# Reading a minibinder interface with restriction endonuclease subunit S

Target, from a bacterial restriction endonuclease subunit S: MQTIPLGKKFHPKRGRSLQARDMICGDTPVISGGLKPAGFHNEANTTAPVITISASGANAGFVSVWGEPVWSADSSYIDSTITKYVYTYYLFLKNKQKEIYDMQTGSGQPHIYPKHIELLEIVDLSDCEFDDFEQMVRPLFDMIHENKKQIDYLSKIRDLLLPKLISGEIKI

Starting minibinder, 80 residues: MKRRRKELIGFMASIVPSVAKDEDPELAFQLAKKYVKQLKKDSDDKDDLKEFLKYFKQFMKDDDDDGKELLKFVKKLIKE

Predicted starting complex, target first:
């Protein structure tokens, strides 16, 4: 298969630092260097769907995809203002997750920046092939995002109720 | 177009195992299901399904535990 550097297609954007003192209560995930959101805010700097790529720490280069807008902080992002093929590129990048981790720089604090992601060789699909693949996978991701929201909601209910069932505060 | 289609089938066969290894096995199973269903719908014969299974088996040869369930699932999907 023929490949092309990702940077020939587009450039990932760097997020904007958001200090804890500046976070305002809300439901928008704040995406930094970890495997999970660092917190929540009341506004986003991305448009869904969006790929985030953690920028710093032991997990620098961790690739995630979100069906909702997020605030990219200590991460890079590829959102729907950058490409209409976000889910297709997520699958390309996730397929290269190990290679991305191997690109980490900095002995004390590993980093992954847009310039590292731009060097990755991706399959050079035609516009028609990108359209077809994205159309195939988008409903799949929509369903998975919806299921994850339901599982998260049920897990929060479980976590609220289970200690009370065990302690006897709530009777079966 | 036939050569390009075979390349795309090979590409799809490589992604599914990769996604499963990357701690998203539910996505991998759903992607395999969707793509096999699409191949069955679009194909006038079974050559596309054979090509997908051929490449998929090749990508799974070096996988031990994680790949066996996914391979069984894909084989079952193709037989349906």
């Amino acid at each position: 298969m023929q490949t092309i550097p990702l940077g020939k297609k587009f450039h990932p954007k760097r997020g904007r630092s958001l200090q804890a003192r500046d976070m305002i209560c809300g439901d928008t995930p704040v995406i930094s260097g970890g495997l999970k959101p660092a917190g929540f805010h009341n506004e986003a700097n991305t448009t869904a769907p969006v790929i985030t790529i953690s920028a710093s720490g032991a997990n620098a280069g961790f690739v995630s995809v979100w069906g909702e807008p997020v605030w990219s902080a200590d991460s890079s992002y590829i959102d729907s203002t950058i490409t209409k093929y976000v889910y297709t590129y997520y699958l390309f990048l996730k397929n290269k997750q190990k290679e991305i981790y191997d690109m980490q720089t900095g002995s004390g604090q590993p980093h992954i920046y847009p310039k590292h992601i731009e060097l990755l060789e991706i399959v050079d699909l035609s516009d028609c092939e990108f359209d077809d693949f994205e159309q195939m996978v988008r409903p799949l991701f929509d369903m998975i995002h919806e299921n994850k929201k339901q599982i998260d909601y049920l897990s929060k209910i479980r976590d609220l109720l289970l200690p009370k069932l065990i302690s006897g505060e709530i009777k079966i | 177009m036939k050569r390009r289609r075979k390349e795309l089938i090979g590409f799809m066969a490589s992604i599914v195992p990769s996604v499963a290894k990357d701690e998203d096995p539910e996505l991998a199973f759903q992607l395999a299901k969707k793509y096999v269903k699409q191949l069955k719908k679009d194909s006038d014969d079974k050559d596309d399904l054979k090509e997908f299974l051929k490449y998929f088996k090749q990508f799974m040869k070096d996988d031990d535990d994680d790949g066996k369930e996914l391979l069984k699932f894909v084989k079952k999907l193709i037989k349906e």

The target site was mostly helical, with a nonpolar stretch formed by Phe133, Met136, Val137, Leu140, Phe141, Met143 and Ile144. Leu91, Phe92 and Val123 added further hydrophobic surface, while Asn95, Glu129 and Asp132 offered polar groups. The binder faced this site with its first two helices.

All structures here were generated by a model, and all effects on binding were predicted from them rather than measured. Each variant was compared with the template, meaning the best design so far.

## 1. Glu7→Lys, Ile15→Leu, Ser18→Lys, Leu27→Ile

Predicted affinity declined with these four changes. In the template, binder Glu7 lay against target Met1, Ser18 against target Asn95, and Leu27 against target Phe141 and Ile144, while Ile15 had no steady partner. Added positive charge or altered branching may have spoiled the fit, but the variant had no reliable pose to show how.

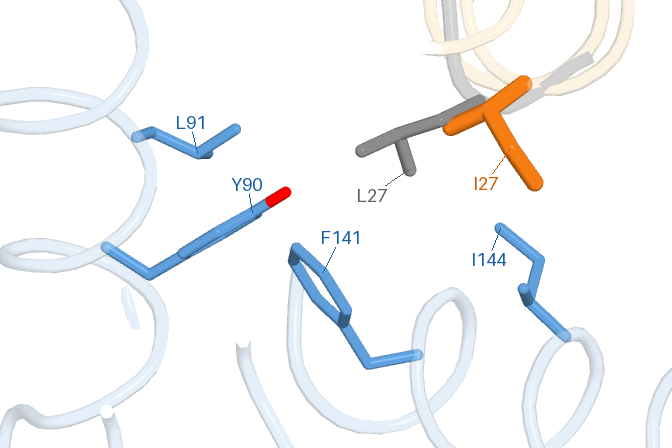
Leu27→Ile laid onto the template's pose, with the old side chain gray, the new one orange, and target Tyr90, Leu91, Phe141 and Ile144 blue. These views use one predicted model apiece and draw its polar contacts as dashes; the text follows the consensus of the predictions, so the two can differ.

## 2. Arg4→Gln, Tyr35→Asn

This variant's modelled grip was looser than the template's. Binder Arg4, in a loop, had formed a salt bridge with target Glu129, and Tyr35 on helix 2 had rested on target Met136. The new pose was uncertain, but glutamine lacks the charge and asparagine the ring, so either loss could have mattered.

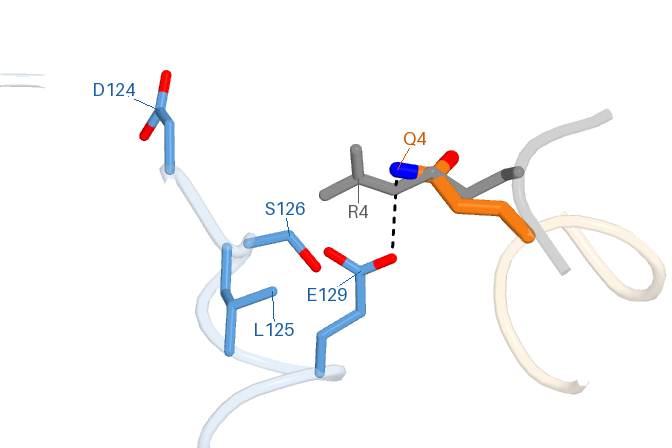
Arg4→Gln near target Asp124, Leu125 and Glu129.

## 3. Arg4→His, Glu7→Arg, Asp22→Asn, Lys34→Ala

When these changes went into the binder, predicted affinity roughly held. The pose shifted: binder His4 still touched target Glu129, but Arg7 left target Met1 and took over the salt bridge. Binder Asn22 traded target Lys94 for Gln97 and a hydrogen bond to the Asn95 backbone, while Ala34 kept target Leu140 and lost Met136. With extra packing elsewhere, gains and losses apparently balanced, and the template stayed.

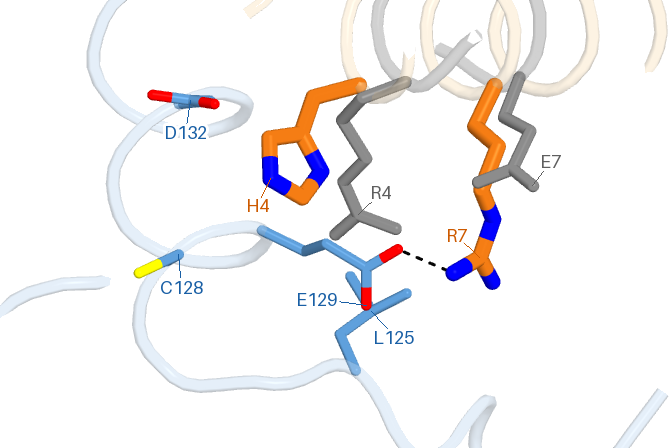
Arg4→His and Glu7→Arg near target Leu125, Glu129 and Asp132, with the old binder laid onto the new pose.

## 4. Glu7→Lys, Gly10→Asn

The binder bearing this pair was predicted to engage the target less tightly. On helix 1, Glu7 had touched target Met1, whereas Gly10 had made no lasting contact. One change reversed a charge and the other added bulk, but without a dependable pose the cause remained open.

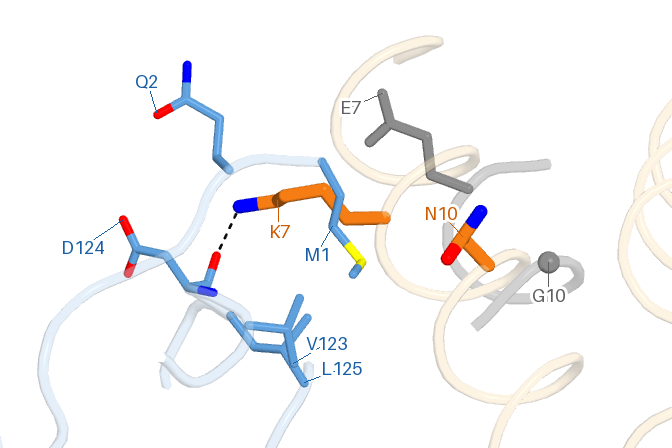
Glu7→Lys and Gly10→Asn near target Met1, Gln2 and Val123.

## 5. Glu7→Leu, Phe11→Val, Val19→Thr, Tyr35→Arg

The computed effect of this set was a large reduction in binding, and no convincing pose emerged. Binder Phe11 had spanned target Met1, Phe92 and Val123, probably beyond the reach of valine. The variant also put a charge where binder Tyr35 had met target Met136, and a hydroxyl where Val19 had grazed target Leu91, both plausibly poor matches for nonpolar partners.

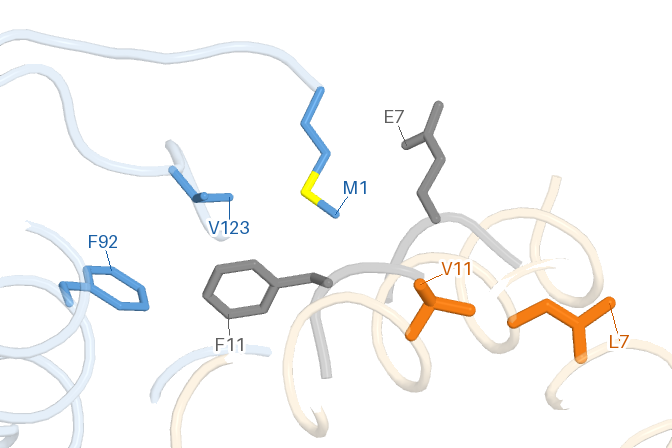
Phe11→Val and Glu7→Leu laid onto the template's pose, beside target Met1, Phe92 and Val123.

## 6. Arg4→Asn, Glu7→Asn, Pro17→Met, Phe59→Tyr

These changes seemed unfavorable to predicted binding. Binder Pro17 and Phe59, on helices 1 and 3, had no regular target partners. Unlike variant 3, this one removed Arg4 without supplying another positive charge for target Glu129. That may have contributed, although the new contacts could not be established.

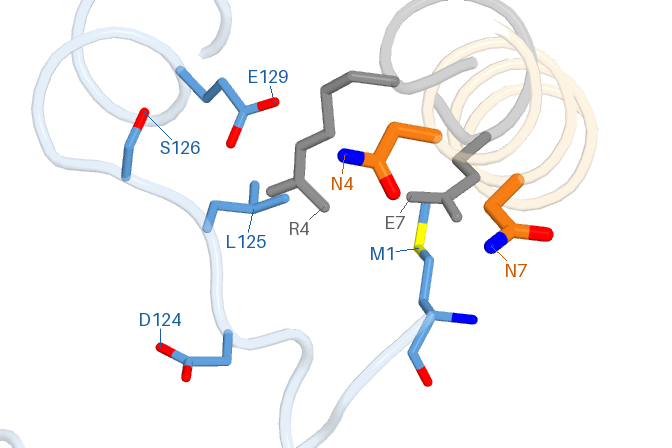
Arg4→Asn and Glu7→Asn near target Met1, Leu125 and Glu129.

## 7. Glu7→Arg, Leu8→Val, Ile15→Met, Lys34→Glu

Expected affinity dropped below the template's, and the variant could not be placed reliably. Binder Leu8 had leaned on target Glu129, and Lys34 on target Met136 and Leu140. Valine is shorter and less suited to a helix than leucine, and glutamate offers less hydrocarbon than lysine, so poorer packing was one possible cause.

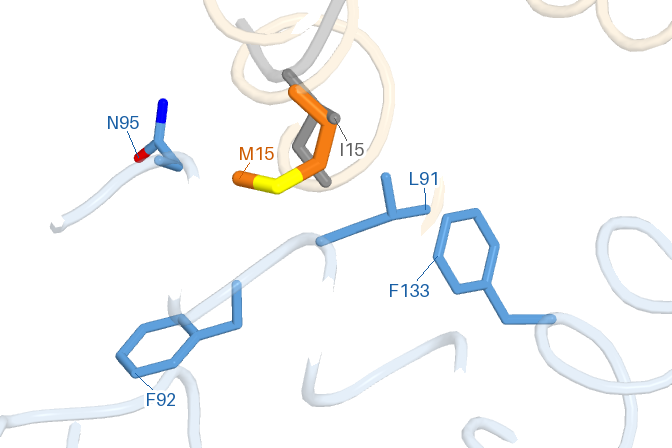
Ile15→Met near target Leu91, Phe92, Asn95 and Phe133.

## 8. Asp22→Tyr, Leu31→Gly

The predicted grip of this variant was far looser, with no settled pose. Binder Asp22 had contacted target Lys94, and Leu31 had covered target Leu140. Glycine removes that hydrophobic cover and tends to destabilize helices, which made it a likely culprit, though the bulky tyrosine was not tested separately.

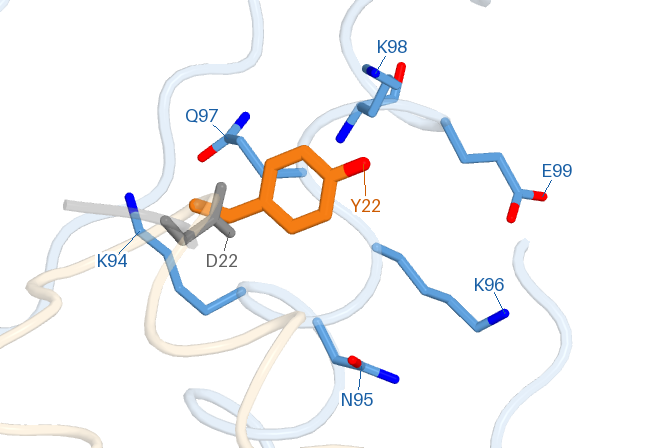
Asp22→Tyr laid onto the template's pose, near target Lys94, Asn95 and Gln97.

## 9. Leu8→Tyr, Gln30→Ile, Lys34→Ile, Tyr35→Val

With these four in place, computed affinity fell. Binder Leu8 had adjoined target Glu129, and the three helix 2 residues had together covered target Met136, Leu140 and Met143. The new arrangement was unclear, but isoleucine and valine branch close to the backbone and may have fitted the helix poorly despite being hydrophobic.

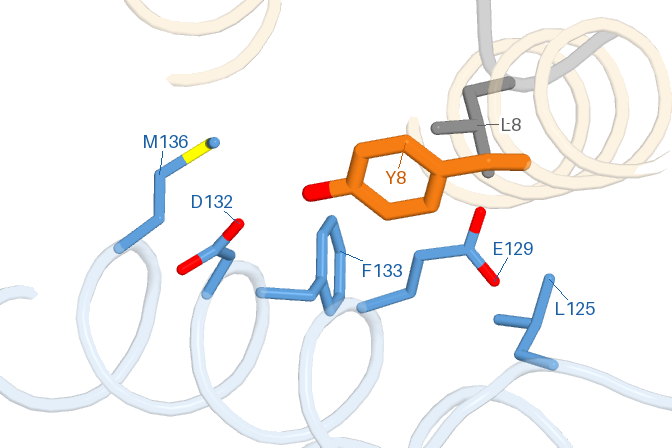
Leu8→Tyr near target Leu125, Glu129 and Phe133.

## 10. Val19→Ile, Lys34→Pro

The binder carrying these changes engaged the target far less tightly in the prediction. Its Val19 had only brushed target Leu91, while Lys34 had lain across target Met136 and Leu140. Proline cannot donate a backbone hydrogen bond and may have distorted helix 2, though no trustworthy pose confirmed this.

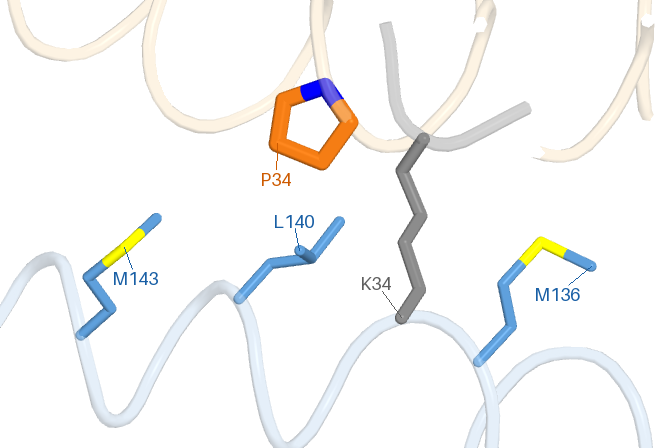
Lys34→Pro near target Met136, Leu140 and Met143.

## 11. Asp22→Gly, Tyr35→Leu

The effect of this pair was reduced modelled engagement, with the placement left uncertain. Glycine removed the binder side chain that had met target Lys94, and leucine replaced the ring on target Met136. A more flexible backbone or the loss of a broad aromatic face could have accounted for the result.

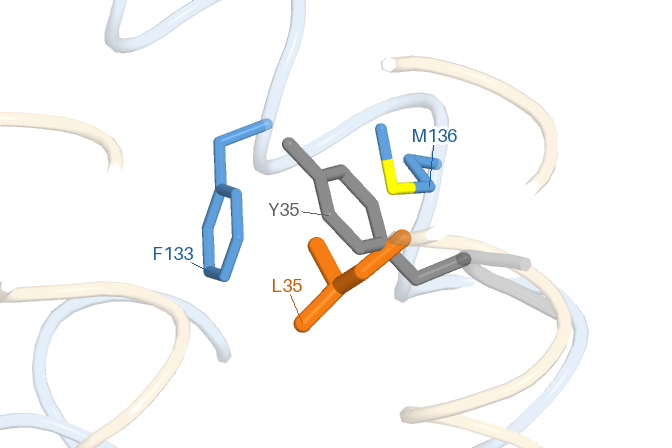
Tyr35→Leu beside target Phe133 and Met136.

## 12. Gln30→Met, Tyr35→Phe

These two helix 2 changes appeared favorable to predicted binding. Binder Met30 kept glutamine's contacts with target Leu140 and Met143 and also reached Ile144. Binder Phe35 retained target Met136 and added Phe133. Elsewhere, binder Glu26 met target Ile144, and Leu31 met target Leu91.

Both changes removed a polar group while roughly preserving size, which probably suited this nonpolar surface. Their separate contributions were unknown, and both were carried into the new template.

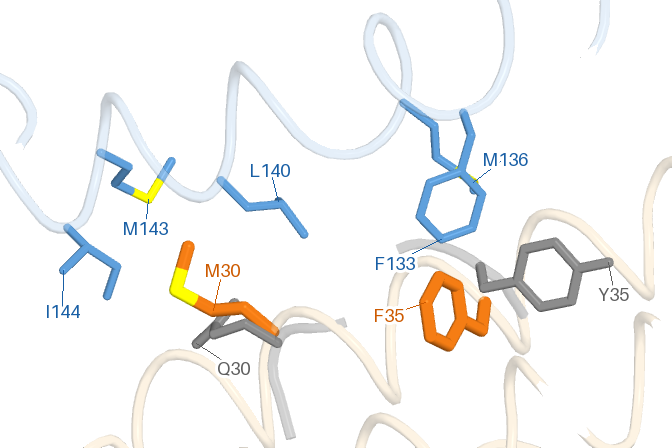
Gln30→Met and Tyr35→Phe with target Phe133, Met136, Leu140, Met143 and Ile144.

## 13. Lys2→Arg, Lys61→Asp

Predicted affinity showed no real departure from the template. Both positions lay in binder loops and had no persistent target contact before or after, which probably explained why even a charge reversal was tolerated. The template was kept.

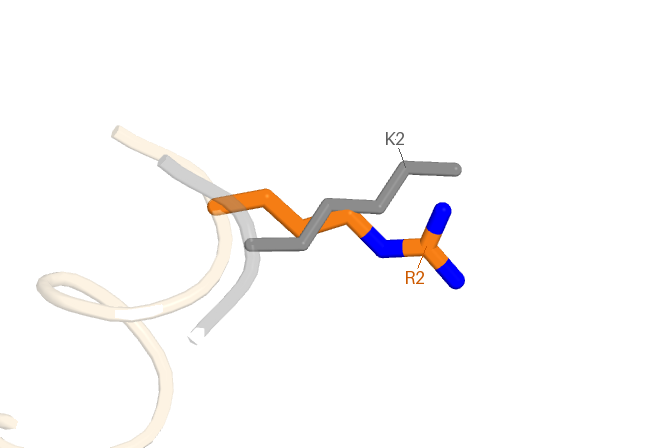
Lys2→Arg, with no target residue close enough to be drawn.

## 14. Lys2→Arg, Arg5→Ser, Ser14→Met, Gln38→His

This variant's computed grip was far tighter. Binder Ser5 formed a hydrogen bond to target Glu129, where Arg5 had made no steady contact. On helix 1, Met14 replaced a hydrogen bond to target Asn95 with packing against it. On helix 2, His38 kept target Met136 and added Asp132. Binder Arg2 still had no partner.

Binder Leu8 also gained target Glu129, and Phe11 exchanged target Met1 for Thr88 and Phe133. The binder's Arg4 salt bridge and its Glu26 contact were lost, so that bridge was evidently dispensable here. A better fit along the target's Glu129 to Met136 stretch may have driven the gain, but no single change could be credited. All four entered the template.

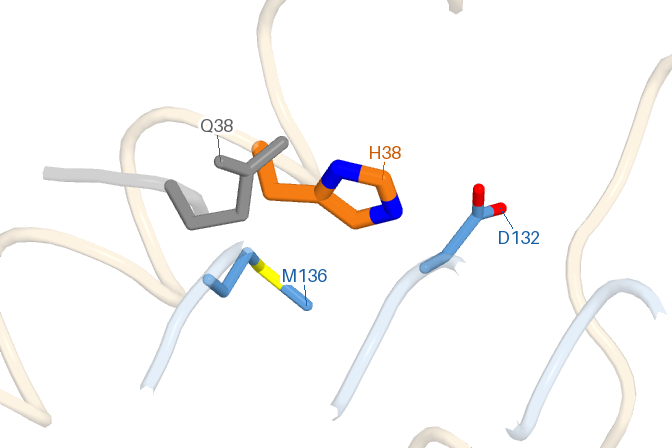
Gln38→His beside target Asp132 and Met136.

## 15. Met12→His, Ile15→Leu

When this pair went into helix 1, predicted affinity fell sharply, and the pose became doubtful. Binder Met12 had nestled against target Phe133 and Met136, and Ile15 in this template touched target Leu91. A polar, rigid histidine probably substituted poorly for flexible methionine. However, Leu15 had also appeared in variant 1 and could have shared the blame.

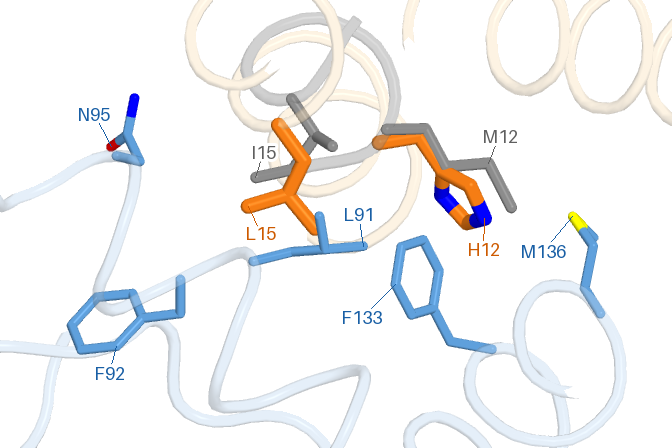
Ile15→Leu and Met12→His near target Leu91, Phe92, Phe133 and Met136.

## 16. Ser18→Glu, Leu27→Ala, Met30→Asn, Phe35→Ser

The binder with these changes was expected to engage far less tightly. Its Leu27, Met30 and Phe35 had together covered target Phe133, Met136, Val137, Leu140, Phe141 and Ile144, and its Ser18 had hydrogen-bonded to target Asn95. No firm pose was found, but smaller or polar replacements presumably stripped away much of the hydrophobic face of helix 2.

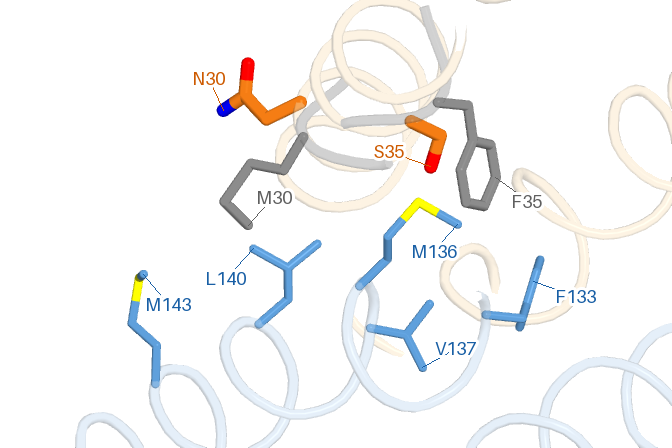
Phe35→Ser and Met30→Asn laid onto the template's pose, near target Phe133, Met136, Val137 and Leu140.

## 17. Ser5→Gly, Met14→Ala

The effect of these two truncations was greatly reduced predicted engagement. Binder Gly5 lost the hydrogen bond to target Glu129 and hardly reached it, while Ala14 only skimmed target Asn95. Binder Leu8 and Phe11 changed some partners, and Leu27 lost target Leu140. The result suggested that at least one of Ser5 and Met14 mattered considerably, without separating them.

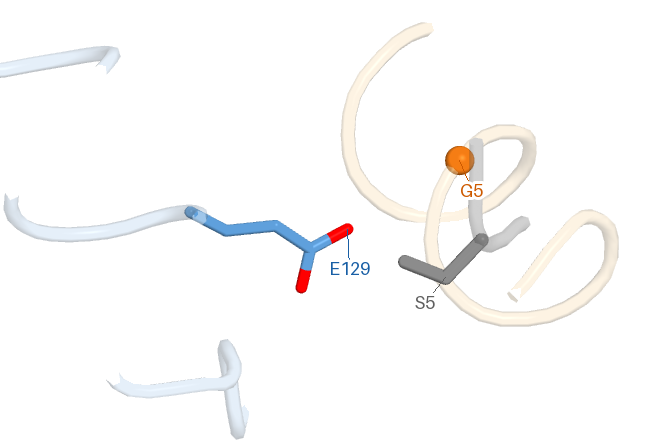
Ser5→Gly beside target Glu129.

## 18. Met30→Ser, Leu31→Ile

This pair seemed strongly unfavorable to modelled binding. Binder Ser30 still touched target Leu140, but Ile31 lost it and kept only Val137. Binder Phe35 also lost target Phe133 and Val137, and Met12 lost target Met136. New contacts with target Tyr90, Asn95 and Met136 from other binder residues apparently did not compensate. Changing size and branching on helix 2 may thus have loosened packing well beyond the altered positions.

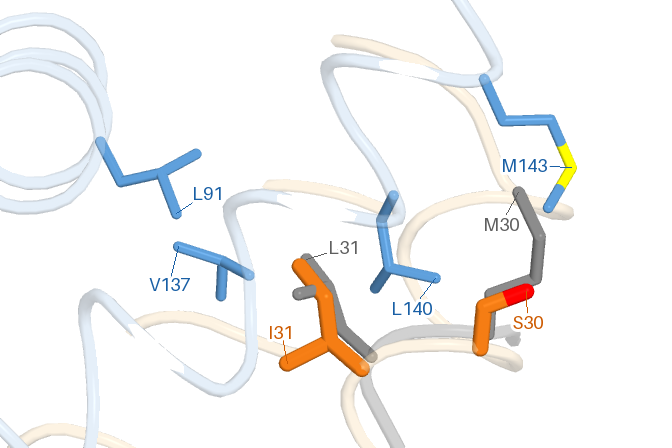
Leu31→Ile and Met30→Ser near target Leu91, Val137, Leu140 and Met143.

## The final design and what the target favors

The best design was variant 14, predicted to bind far better than the start. It combined Gln30→Met and Tyr35→Phe with Lys2→Arg, Arg5→Ser, Ser14→Met and Gln38→His.

Final sequence: MRRRSKELIGFMAMIVPSVAKDEDPELAFMLAKKFVKHLKKDSDDKDDLKEFLKYFKQFMKDDDDDGKELLKFVKKLIKE

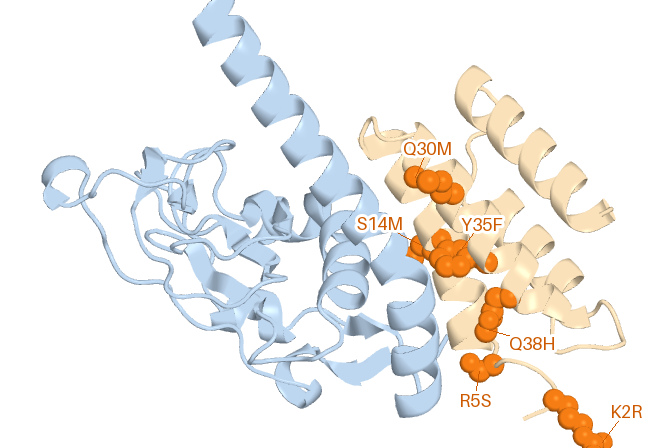
The whole final complex, with the target pale blue, the binder pale orange, and side chains that differ from the start as orange spheres.

The predictions favored a broad hydrophobic face across two binder helices. On helix 1, this meant aromatic Phe11 against target Thr88, Phe92, Val123 and Phe133, flexible Met12 against target Phe133 and Met136, and Ile15 against target Leu91. On helix 2, it meant Leu27, Met30 and Leu31 around target Leu140, with the ring of Phe35 over target Phe133, Met136 and Val137.

For the target's polar residues, the favored binder offered small hydrogen-bonding side chains, Ser5 for target Glu129 and Ser18 for target Asn95. It also offered larger packing ones, Met14 for target Asn95 and His38 for target Asp132.

Because changes always came in groups, preferences at single positions remained inferences. Taken together, the predictions argued against shrinking the hydrophobic anchors or making them polar, against trimming Ser5 and Met14 together, and against putting glycine, proline or side chains branched near the backbone on the contact face of helix 2.